Designing a nanobody against 50S ribosomal protein L29

The starting design is a nanobody with this sequence: QLQLVESGGGLVQAGGSMRLSCAASGSIEYSLMGWHRQAPGKQRELVAAIIVDVAMYDDSVKGRFTISRDNTKNTVYLQMNSLKVEDTAVYYCARKRIALPDIAYWGQGTQVTVSS

Its target is 50S ribosomal protein L29, represented by: MQIKTNELIEILKNSRTHSLERIKALEINLFKYKQLNTKPPQQLTERIAKHKKKIKTIITLEDELKQSNQENWKF

Computed backbone of the complex, before any changes:
Amino acid sequence: MQIKTNELIEILKNSRTHSLERIKALEINLFKYKQLNTKPPQQLTERIAKHKKKIKTIITLEDELKQSNQENWKF
Amino acid sequence: QLQLVESGGGLVQAGGSMRLSCAASGSIEYSLMGWHRQAPGKQRELVAAIIVDVAMYDDSVKGRFTISRDNTKNTVYLQMNSLKVEDTAVYYCARKRIALPDIAYWGQGTQVTVSS
């Protein structure tokens, strides 16, 4: 199975962009709890942390692919 | 270091289903994981791969096979549906590096036999 490296990078970029949009929405909900001086649900903060970790991992993978100088990526 | 153990193989009739599991001795969270197979007299070939949350498949198995990951159990799965005799092979789980995919940790393999 073979794919152009730039296509794989774009797939990964789209995945982290989706996670960033999810973080923005979840942070709006988190701010509502802060405004009401109430404790947010732990699941909310865990979902934000999970998306942040996913984004960090994806950025590392994109950088490794860009530095590989391979036009075609083969699994 | 990292150990991968496949399970779930066996004998199944054509048209049937089977699920393979690959248990890792350490974290596989967001790793590049794949399933390969080797039929008698053939080279080992990639069947499915998962990178982060993106799944990719060989054309011969698209729509029939599904790769998935449970990071809390450090386990990768291969759900195989609508099995064909030509799917008969030893199936291997692998963890690879994305920039150096020829460098991998491999499991021992599990036999899948599809009878007509």
């Amino acid at each position: 199975m073979q794919i152009k490296t730039n296509e794989l990078i774009e797939i990964l970029k789209n995945s982290r962009t989706h996670s960033l949009e999810r973080i923005k929405a979840l942070e709006i909900n988190l701010f509502k709890y802060k405004q009401l001086n109430t404790k947010p649900p732990q699941q909310l903060t865990e979902r934000i942390a999970k998306h942040k970790k996913k984004i960090k991992t994806i950025i590392t993978l994109e950088d490794e692919l860009k530095q590989s100088n391979q036009e075609n990526w083969k699994f | 270091q990292l150990q991968l153990v496949e399970s779930g193989g066996g004998l199944v009739q054509a048209g049937g289903s089977m699920r393979l599991s690959c248990a890792a001795s350490g974290s596989i969270e967001y790793s590049l994981m794949g399933w390969h197979r080797q039929a008698p007299g053939k080279q080992r070939e990639l069947v499915a791969a998962i990178i982060v949350d993106v799944a990719m498949y060989d054309d011969s198995v698209k729509g029939r096979f599904t790769i998935s990951r449970d990071n809390t159990k450090n386990t990768v799965y291969l759900q195989m549906n609508s099995l064909k005799v030509e799917d008969t092979a030893v199936y291997y789980c692998a963890r690879k590096r994305i920039a150096l995919p020829d460098i991998a940790y491999w499991g021992q393999g599990t036999q899948v036999t599809v009878s007509s």

Numbering runs sequentially along each chain, and residues are the binder's unless marked as the target's. CDR1 and CDR2 lie against the target's helices, where Glu29 and Asp53 form salt bridges with target Lys53 and Lys54, respectively. In CDR3, Ile98 nestles among target Leu61, Glu64, Leu65 and Trp73. Leu32, Leu46, Ala49 and Lys96 gather around the target's terminal Phe75.

All structures and binding effects here are computed predictions, not measurements. Each variant is made from and compared with the best design so far, called the template.

1. Problem: What do p.Gly34Thr in CDR1 and p.Pro101Tyr in CDR3 do? Solution: The pair is predicted to be damaging and is dropped. Gly34 and Pro101 only graze target Phe75 and Lys74, respectively, and neither larger replacement finds a lasting contact. Ile98 also loses target Glu64, so the added bulk may disturb the fit nearby.

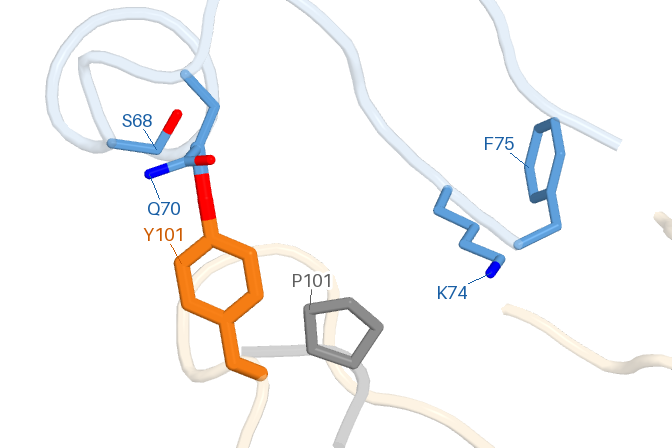
The p.Pro101Tyr swap near target Gln70, Lys74 and Phe75, with the old side chain gray, the new one orange and target residues blue. These views use one predicted model apiece and draw its polar contacts as dashes; the text goes by what most predictions agree on, which may be fewer bonds.

2. Problem: How do p.Ala99Lys and p.Ala104Ser in CDR3 fare? Solution: The modelled interaction gets stronger, and this variant becomes the template. Lys99 rests against target Glu64 as alanine does, plausibly adding a favorable opposite charge, while Ser104 newly brushes target Lys74. Pro101 gains target Gln70 and Trp73, and Glu29 trades its salt bridge for a hydrogen bond to target Thr57.

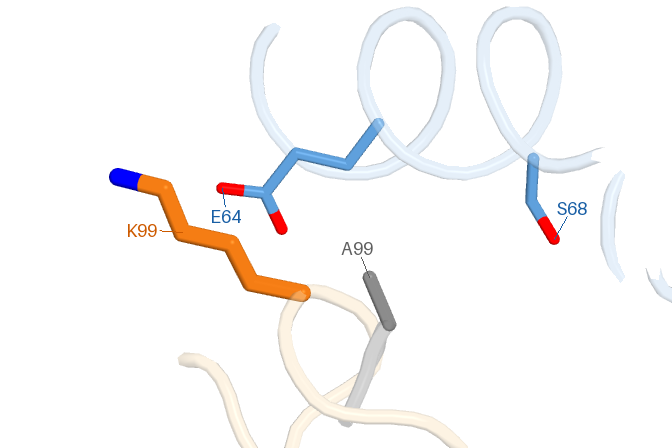
The p.Ala99Lys swap beside target Glu64 and Ser68.

3. Problem: What follows from p.Leu100Glu in CDR3? Solution: It is predicted to be tolerated, with no gain, so the template stays. Neither side chain holds a target contact, which may explain the indifference. Lys99 gains a salt bridge to target Glu64, while hydrophobic contacts with target Ile3, Leu8 and Leu61 are lost.

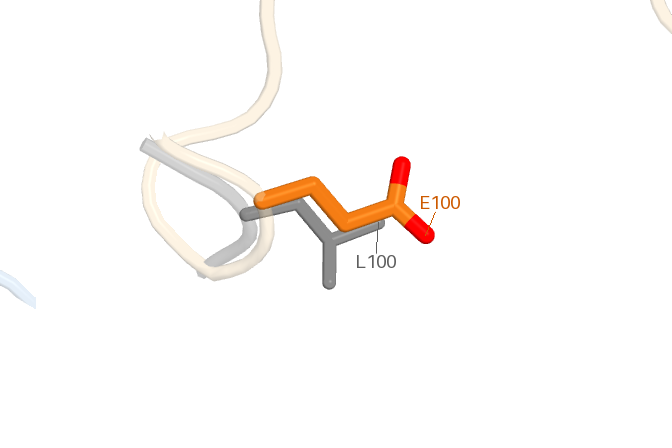
The p.Leu100Glu swap, with no target residue near enough to draw.

4. Problem: What happens with p.Leu32Lys in CDR1 and p.Asp58Gly in CDR2? Solution: They are predicted to be severely damaging and are discarded. In the template, Leu32 lies against target Ile3 and Phe75, and Asp58 skims target Met1. The variant cannot be placed reliably on the target. Burying a charge in a hydrophobic patch is a plausible cause, though the glycine may contribute.

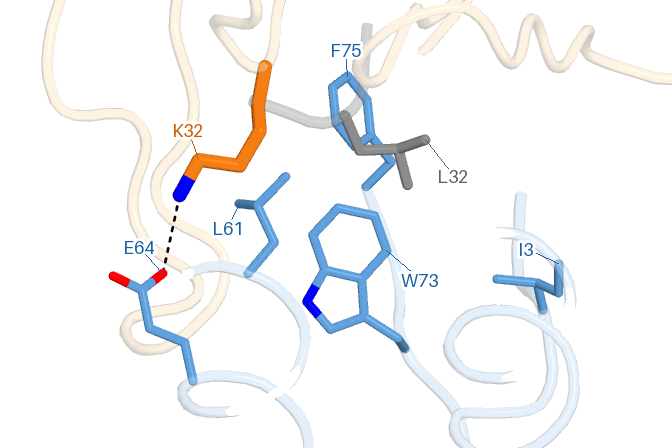
The p.Leu32Lys swap among target Ile3, Trp73 and Phe75.

5. Problem: How does the design respond to p.Asp53Glu in CDR2 and p.Lys99Tyr in CDR3? Solution: The modelled interaction gets much weaker, and the template stands. The longer Glu53 keeps the salt bridge to target Lys54 but loses close packing there and the hydrogen bond to target Ser15. Tyr99 still meets target Glu64, without a positive charge. Either change could be responsible.

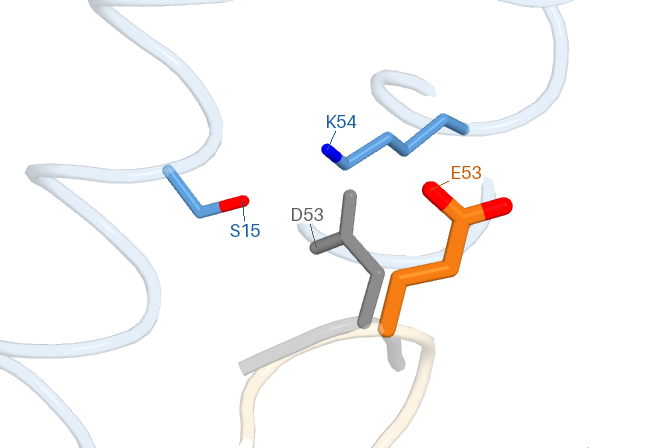
The p.Asp53Glu swap beside target Ser15 and Lys54.

6. Problem: What is the effect of p.Lys96Tyr with p.Ile98Leu in CDR3? Solution: This variant is predicted to be highly damaging and is set aside. Tyr96 keeps target Phe75 but loses target Trp73, and Leu98 keeps its hydrophobic partners but loses target Glu64. Tyr30 also leaves target Thr60 and Leu61. Side-chain shape may matter here as well as hydrophobicity.

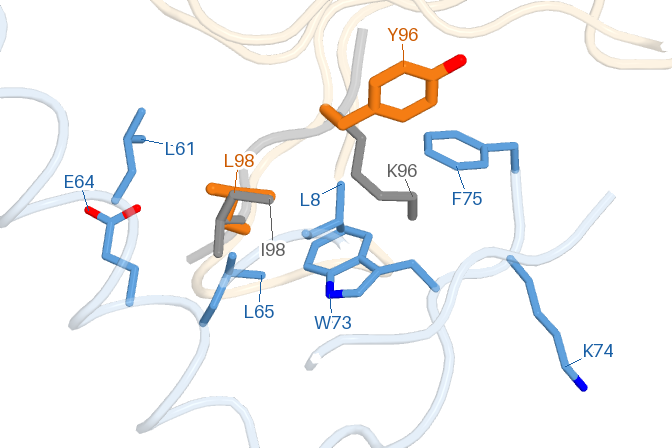
The p.Lys96Tyr and p.Ile98Leu swaps near target Glu64, Trp73 and Phe75.

7. Problem: Where do p.Glu29Asp in CDR1 and p.Ala94Val in CDR3 lead? Solution: The modelled interaction gets far weaker, so neither is kept. The shorter Asp29 pairs with target Lys53 instead of hydrogen bonding to target Thr57, and Val94 lacks alanine's contact with target Phe75. Tyr30 again loses target Thr60 and Leu61, suggesting that CDR1 shifts.

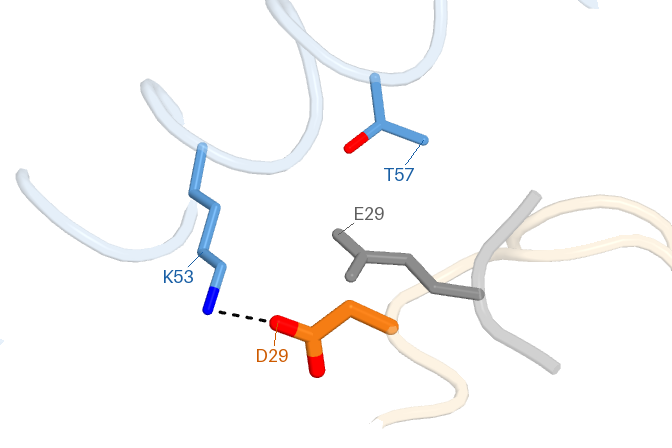
The p.Glu29Asp swap beside target Lys53 and Thr57.

8. Problem: What if p.Glu29Asp comes with p.Val54Leu in CDR2? Solution: This pair is also predicted to be severely damaging and is dropped. Leu54 retains valine's contact with target Ile11, while Asp29 again turns from target Thr57 to target Lys53 and Tyr30 suffers the same losses. The repetition casts suspicion on Asp29, although it is never tested alone.

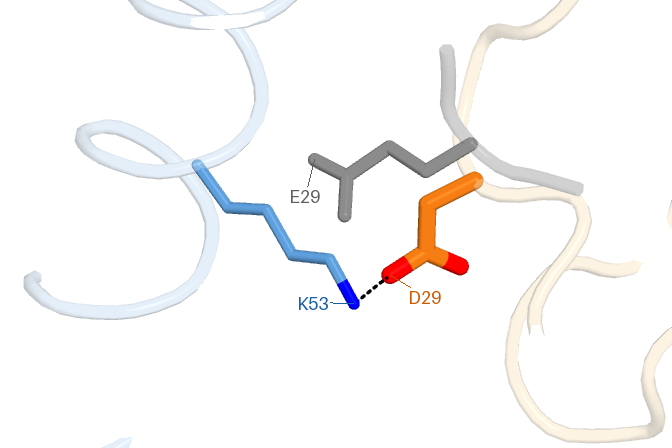
The p.Glu29Asp swap near target Lys53, with the old binder laid onto the new pose.

9. Problem: How do p.Ala49Trp in CDR2 and p.Lys96Ile in CDR3 compare with the template? Solution: The modelled interaction gets weaker, and the template remains. Trp49 keeps target Phe75 and adds target Ile3, Leu8 and Ile11, but Leu46, Ile51 and Met56 lose contacts on that surface, as though crowded out. Ile96 preserves packing with target Trp73 and Phe75 but removes a charge, which may also matter.

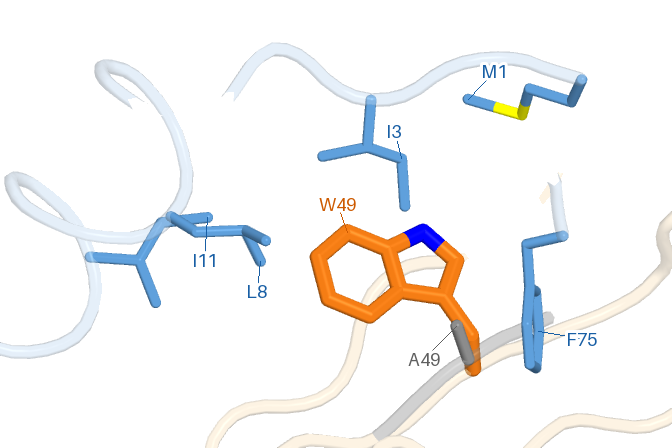
The p.Ala49Trp swap among target Ile3, Leu8, Ile11 and Phe75.

10. Problem: What does p.Val54Ala in CDR2 do alone? Solution: It is predicted to be advantageous and joins the template. Ala54 still meets target Ile11. Val52 gains target Leu12, framework His36 gains target Phe75, and Asp58 hydrogen bonds to the backbone of target Met1. The smaller side chain may let the binder settle better, although Ile51 loses target Leu8 and Ile98 loses target Leu61.

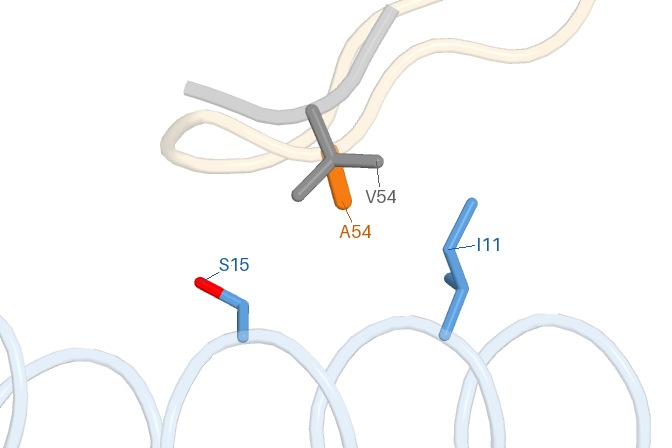
The p.Val54Ala swap beside target Ile11 and Ser15.

11. Problem: What comes of restoring the CDR3 alanines with p.Lys99Ala and p.Ser104Ala? Solution: The modelled interaction gets weaker, so lysine and serine stay. Ala99 scarcely reaches target Glu64, and Ala104 loses serine's light touch on target Lys74 and Phe75. Framework Trp106 also leaves target Phe75. This agrees with variant 2 without separating the swaps.

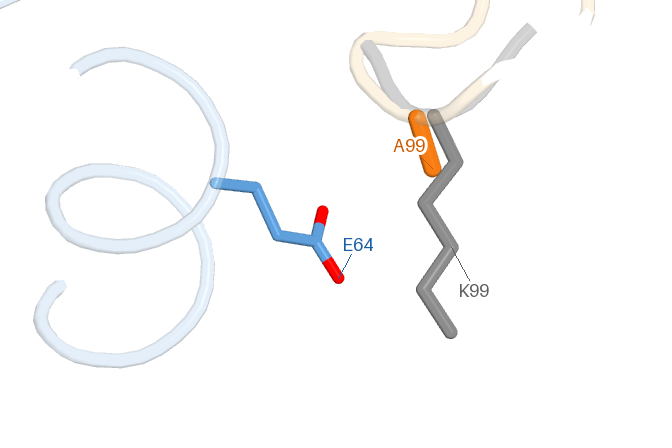
The p.Lys99Ala swap beside target Glu64.

12. Problem: How do p.Leu32Phe and p.Met33Asn in CDR1 turn out? Solution: They are predicted to be highly damaging and are discarded. Phe32 keeps target Phe75 but exchanges target Ile3 for target Leu8 and Trp73, while Asn33 loses a faint contact with target Phe75. The Glu29 hydrogen bond disappears too. Either the bulkier ring or the polar asparagine might distort the loop.

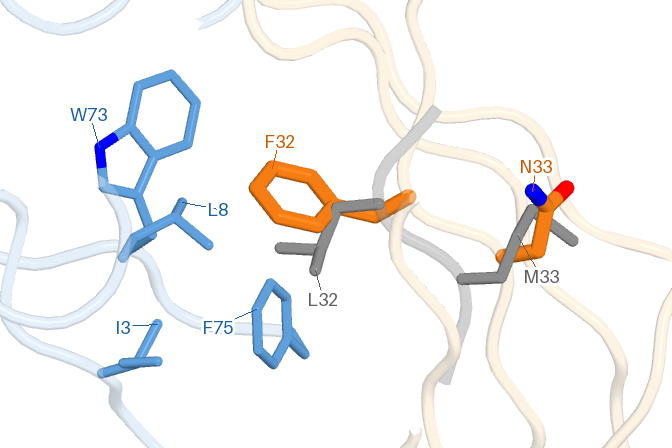
The p.Leu32Phe and p.Met33Asn swaps near target Ile3, Leu8, Trp73 and Phe75.

13. Problem: What results from p.Lys96Leu and p.Ile98Asn in CDR3? Solution: The modelled interaction gets much weaker, leaving the template in place. Leu96 keeps target Phe75 but loses target Trp73 and lysine's hydrogen bond to the backbone of target Lys74. Asn98 gives up target Glu64 and Leu65, holding only target Trp73. A polar amide probably suits this largely hydrophobic site poorly.

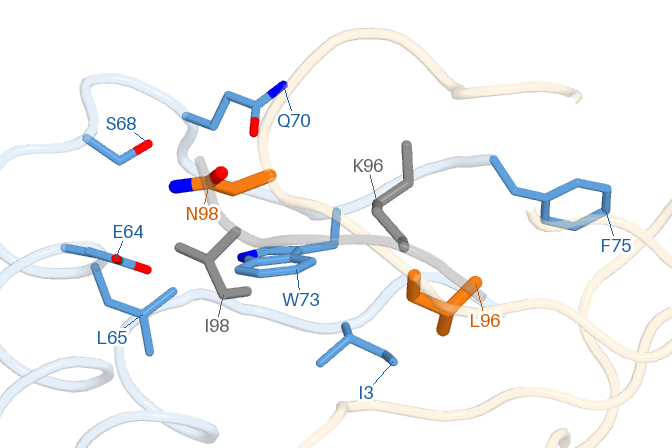
The p.Lys96Leu and p.Ile98Asn swaps near target Glu64, Leu65, Trp73 and Phe75.

14. Problem: What does p.Lys99Ser in CDR3 do by itself? Solution: The swap is predicted to be damaging and is not kept. Serine hardly reaches target Glu64, and His36 and Trp106 both lose target Phe75. This isolates a contribution from Lys99, probably through its length and positive charge.

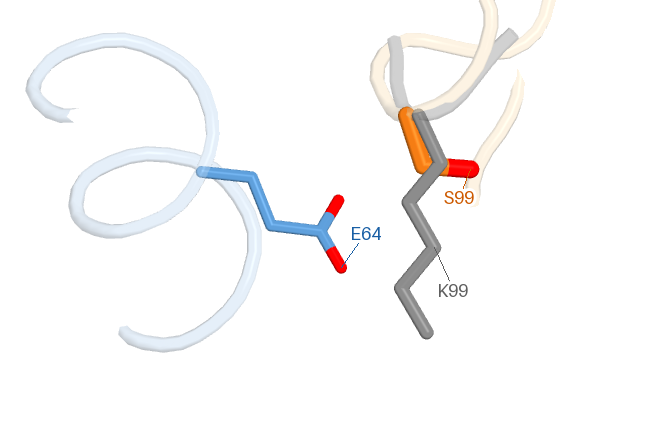
The p.Lys99Ser swap beside target Glu64.

15. Problem: What if p.Lys96Leu is paired with p.Ile98Pro in CDR3? Solution: The modelled interaction gets far weaker, and both are dropped. Leu96 touches target Trp73 and Phe75, but its side chain cannot hydrogen bond to target Lys74. Pro98 loses target Glu64, and Glu29 and Tyr30 shed contacts too. Proline's constrained backbone may reshape the loop.

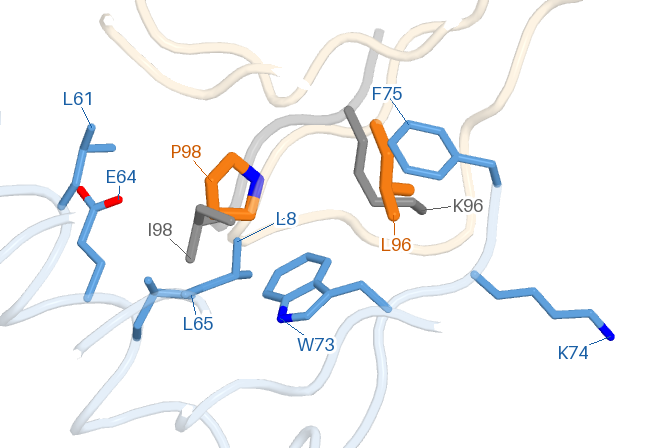
The p.Lys96Leu and p.Ile98Pro swaps near target Leu65, Trp73, Lys74 and Phe75.

16. Problem: How does p.Ala49Arg in CDR2 fare? Solution: It is predicted to be tolerated but no better, so alanine stays. Ala49 now only grazes target Met1 and Ile3, whereas arginine hydrogen bonds to the backbone of target Met1 and lies along target Ile3 and Phe75. Leu32 and Leu46 lose contacts on that patch, perhaps cancelling the gain.

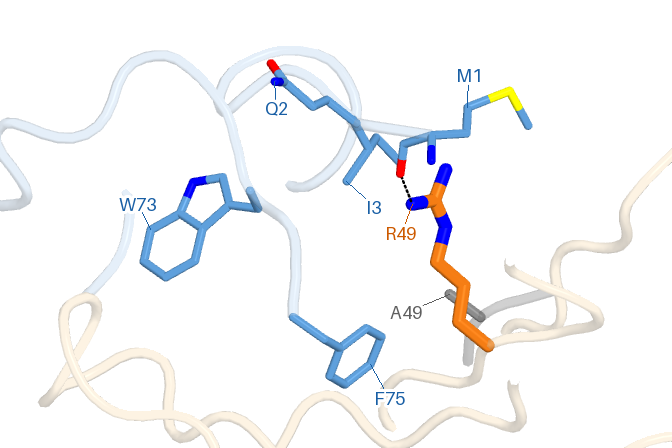
The p.Ala49Arg swap among target Met1, Ile3 and Phe75.

17. Problem: What follows from p.Ala55Gly in CDR2 and p.Ile103Lys in CDR3? Solution: The modelled interaction gets stronger, and both enter the template. Neither position holds a target contact before or after, so direct contacts do not explain the result. Ile51 regains target Leu8, Ile98 regains target Leu61 and Lys96 settles against target Lys74, suggesting an indirect effect on the loops.

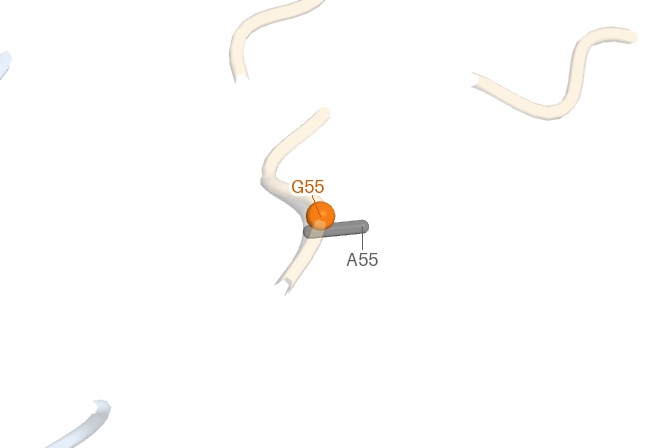
The p.Ala55Gly swap, with no target residue near enough to draw.

18. Problem: What do p.Lys96Thr and p.Ile98Asp in CDR3 bring? Solution: They are predicted to be severely damaging, and the template stands. Thr96 keeps target Phe75 but loses target Trp73 and Lys74. Asp98 loses target Leu61 and Leu65 and merely skims target Glu64 and Trp73. An acid is probably unwelcome between hydrophobic side chains and a glutamate.

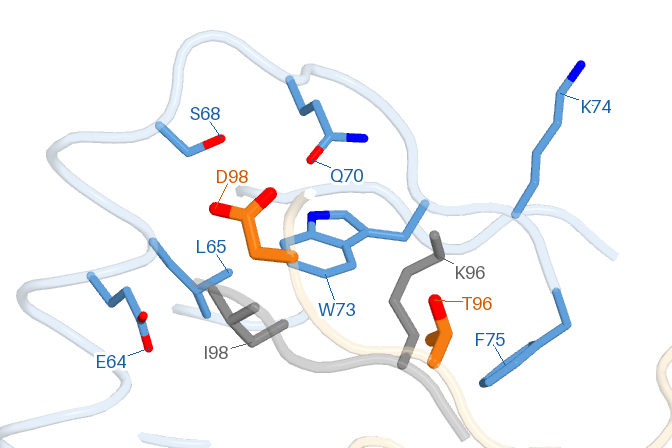
The p.Lys96Thr and p.Ile98Asp swaps near target Glu64, Leu65, Trp73 and Phe75.

The best design is variant 17, which carries p.Val54Ala, p.Ala55Gly, p.Ala99Lys, p.Ile103Lys and p.Ala104Ser. Its modelled interaction is far stronger than that of the starting design, and its interface is predicted with confidence. Its sequence is: QLQLVESGGGLVQAGGSMRLSCAASGSIEYSLMGWHRQAPGKQRELVAAIIVDAGMYDDSVKGRFTISRDNTKNTVYLQMNSLKVEDTAVYYCARKRIKLPDKSYWGQGTQVTVSS

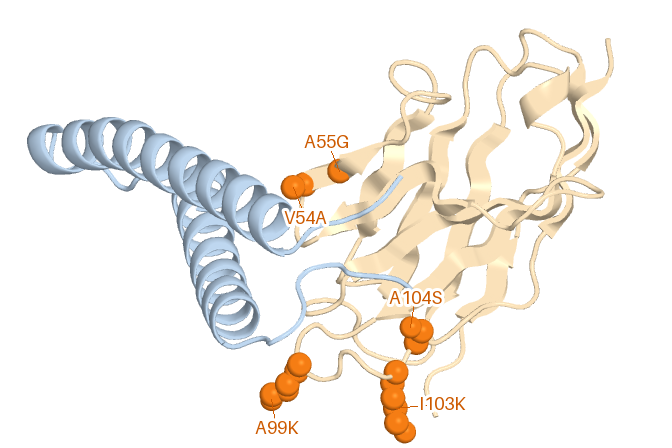
The whole final complex, with the target pale blue, the binder pale orange and side chains that differ from the start as orange spheres.

Against this target, the predictions favor a binder that encloses target Trp73 and Phe75 while covering the neighboring helices. In CDR3, they favor hydrophobic Ile98 together with Lys96, which offers both a long aliphatic stem and a hydrogen bond to the target's backbone. Every joint replacement tried is predicted to be very costly, though their separate shares are unknown. Position 99 appears to want a long, positive side chain beside target Glu64. Leu32, Ala94, Ser104 and framework His36, Leu46 and Trp106 complete the lining around target Phe75.

Along the helices, the favored design has Glu29 hydrogen bonded to target Thr57, Asp53 linking target Ser15 and Lys54, and a small Ala54 against target Ile11, with Tyr30, Ile51, Val52 and Met56 supplying hydrophobic cover. Positions 49 and 100 each accept a charged residue without predicted benefit. With the caution that paired swaps share the blame, the predictions argue against shortening Glu29, lengthening Asp53, adding charge or bulk at position 32, putting a polar residue or proline at position 98, and adding large side chains that gain contacts at their neighbors' expense.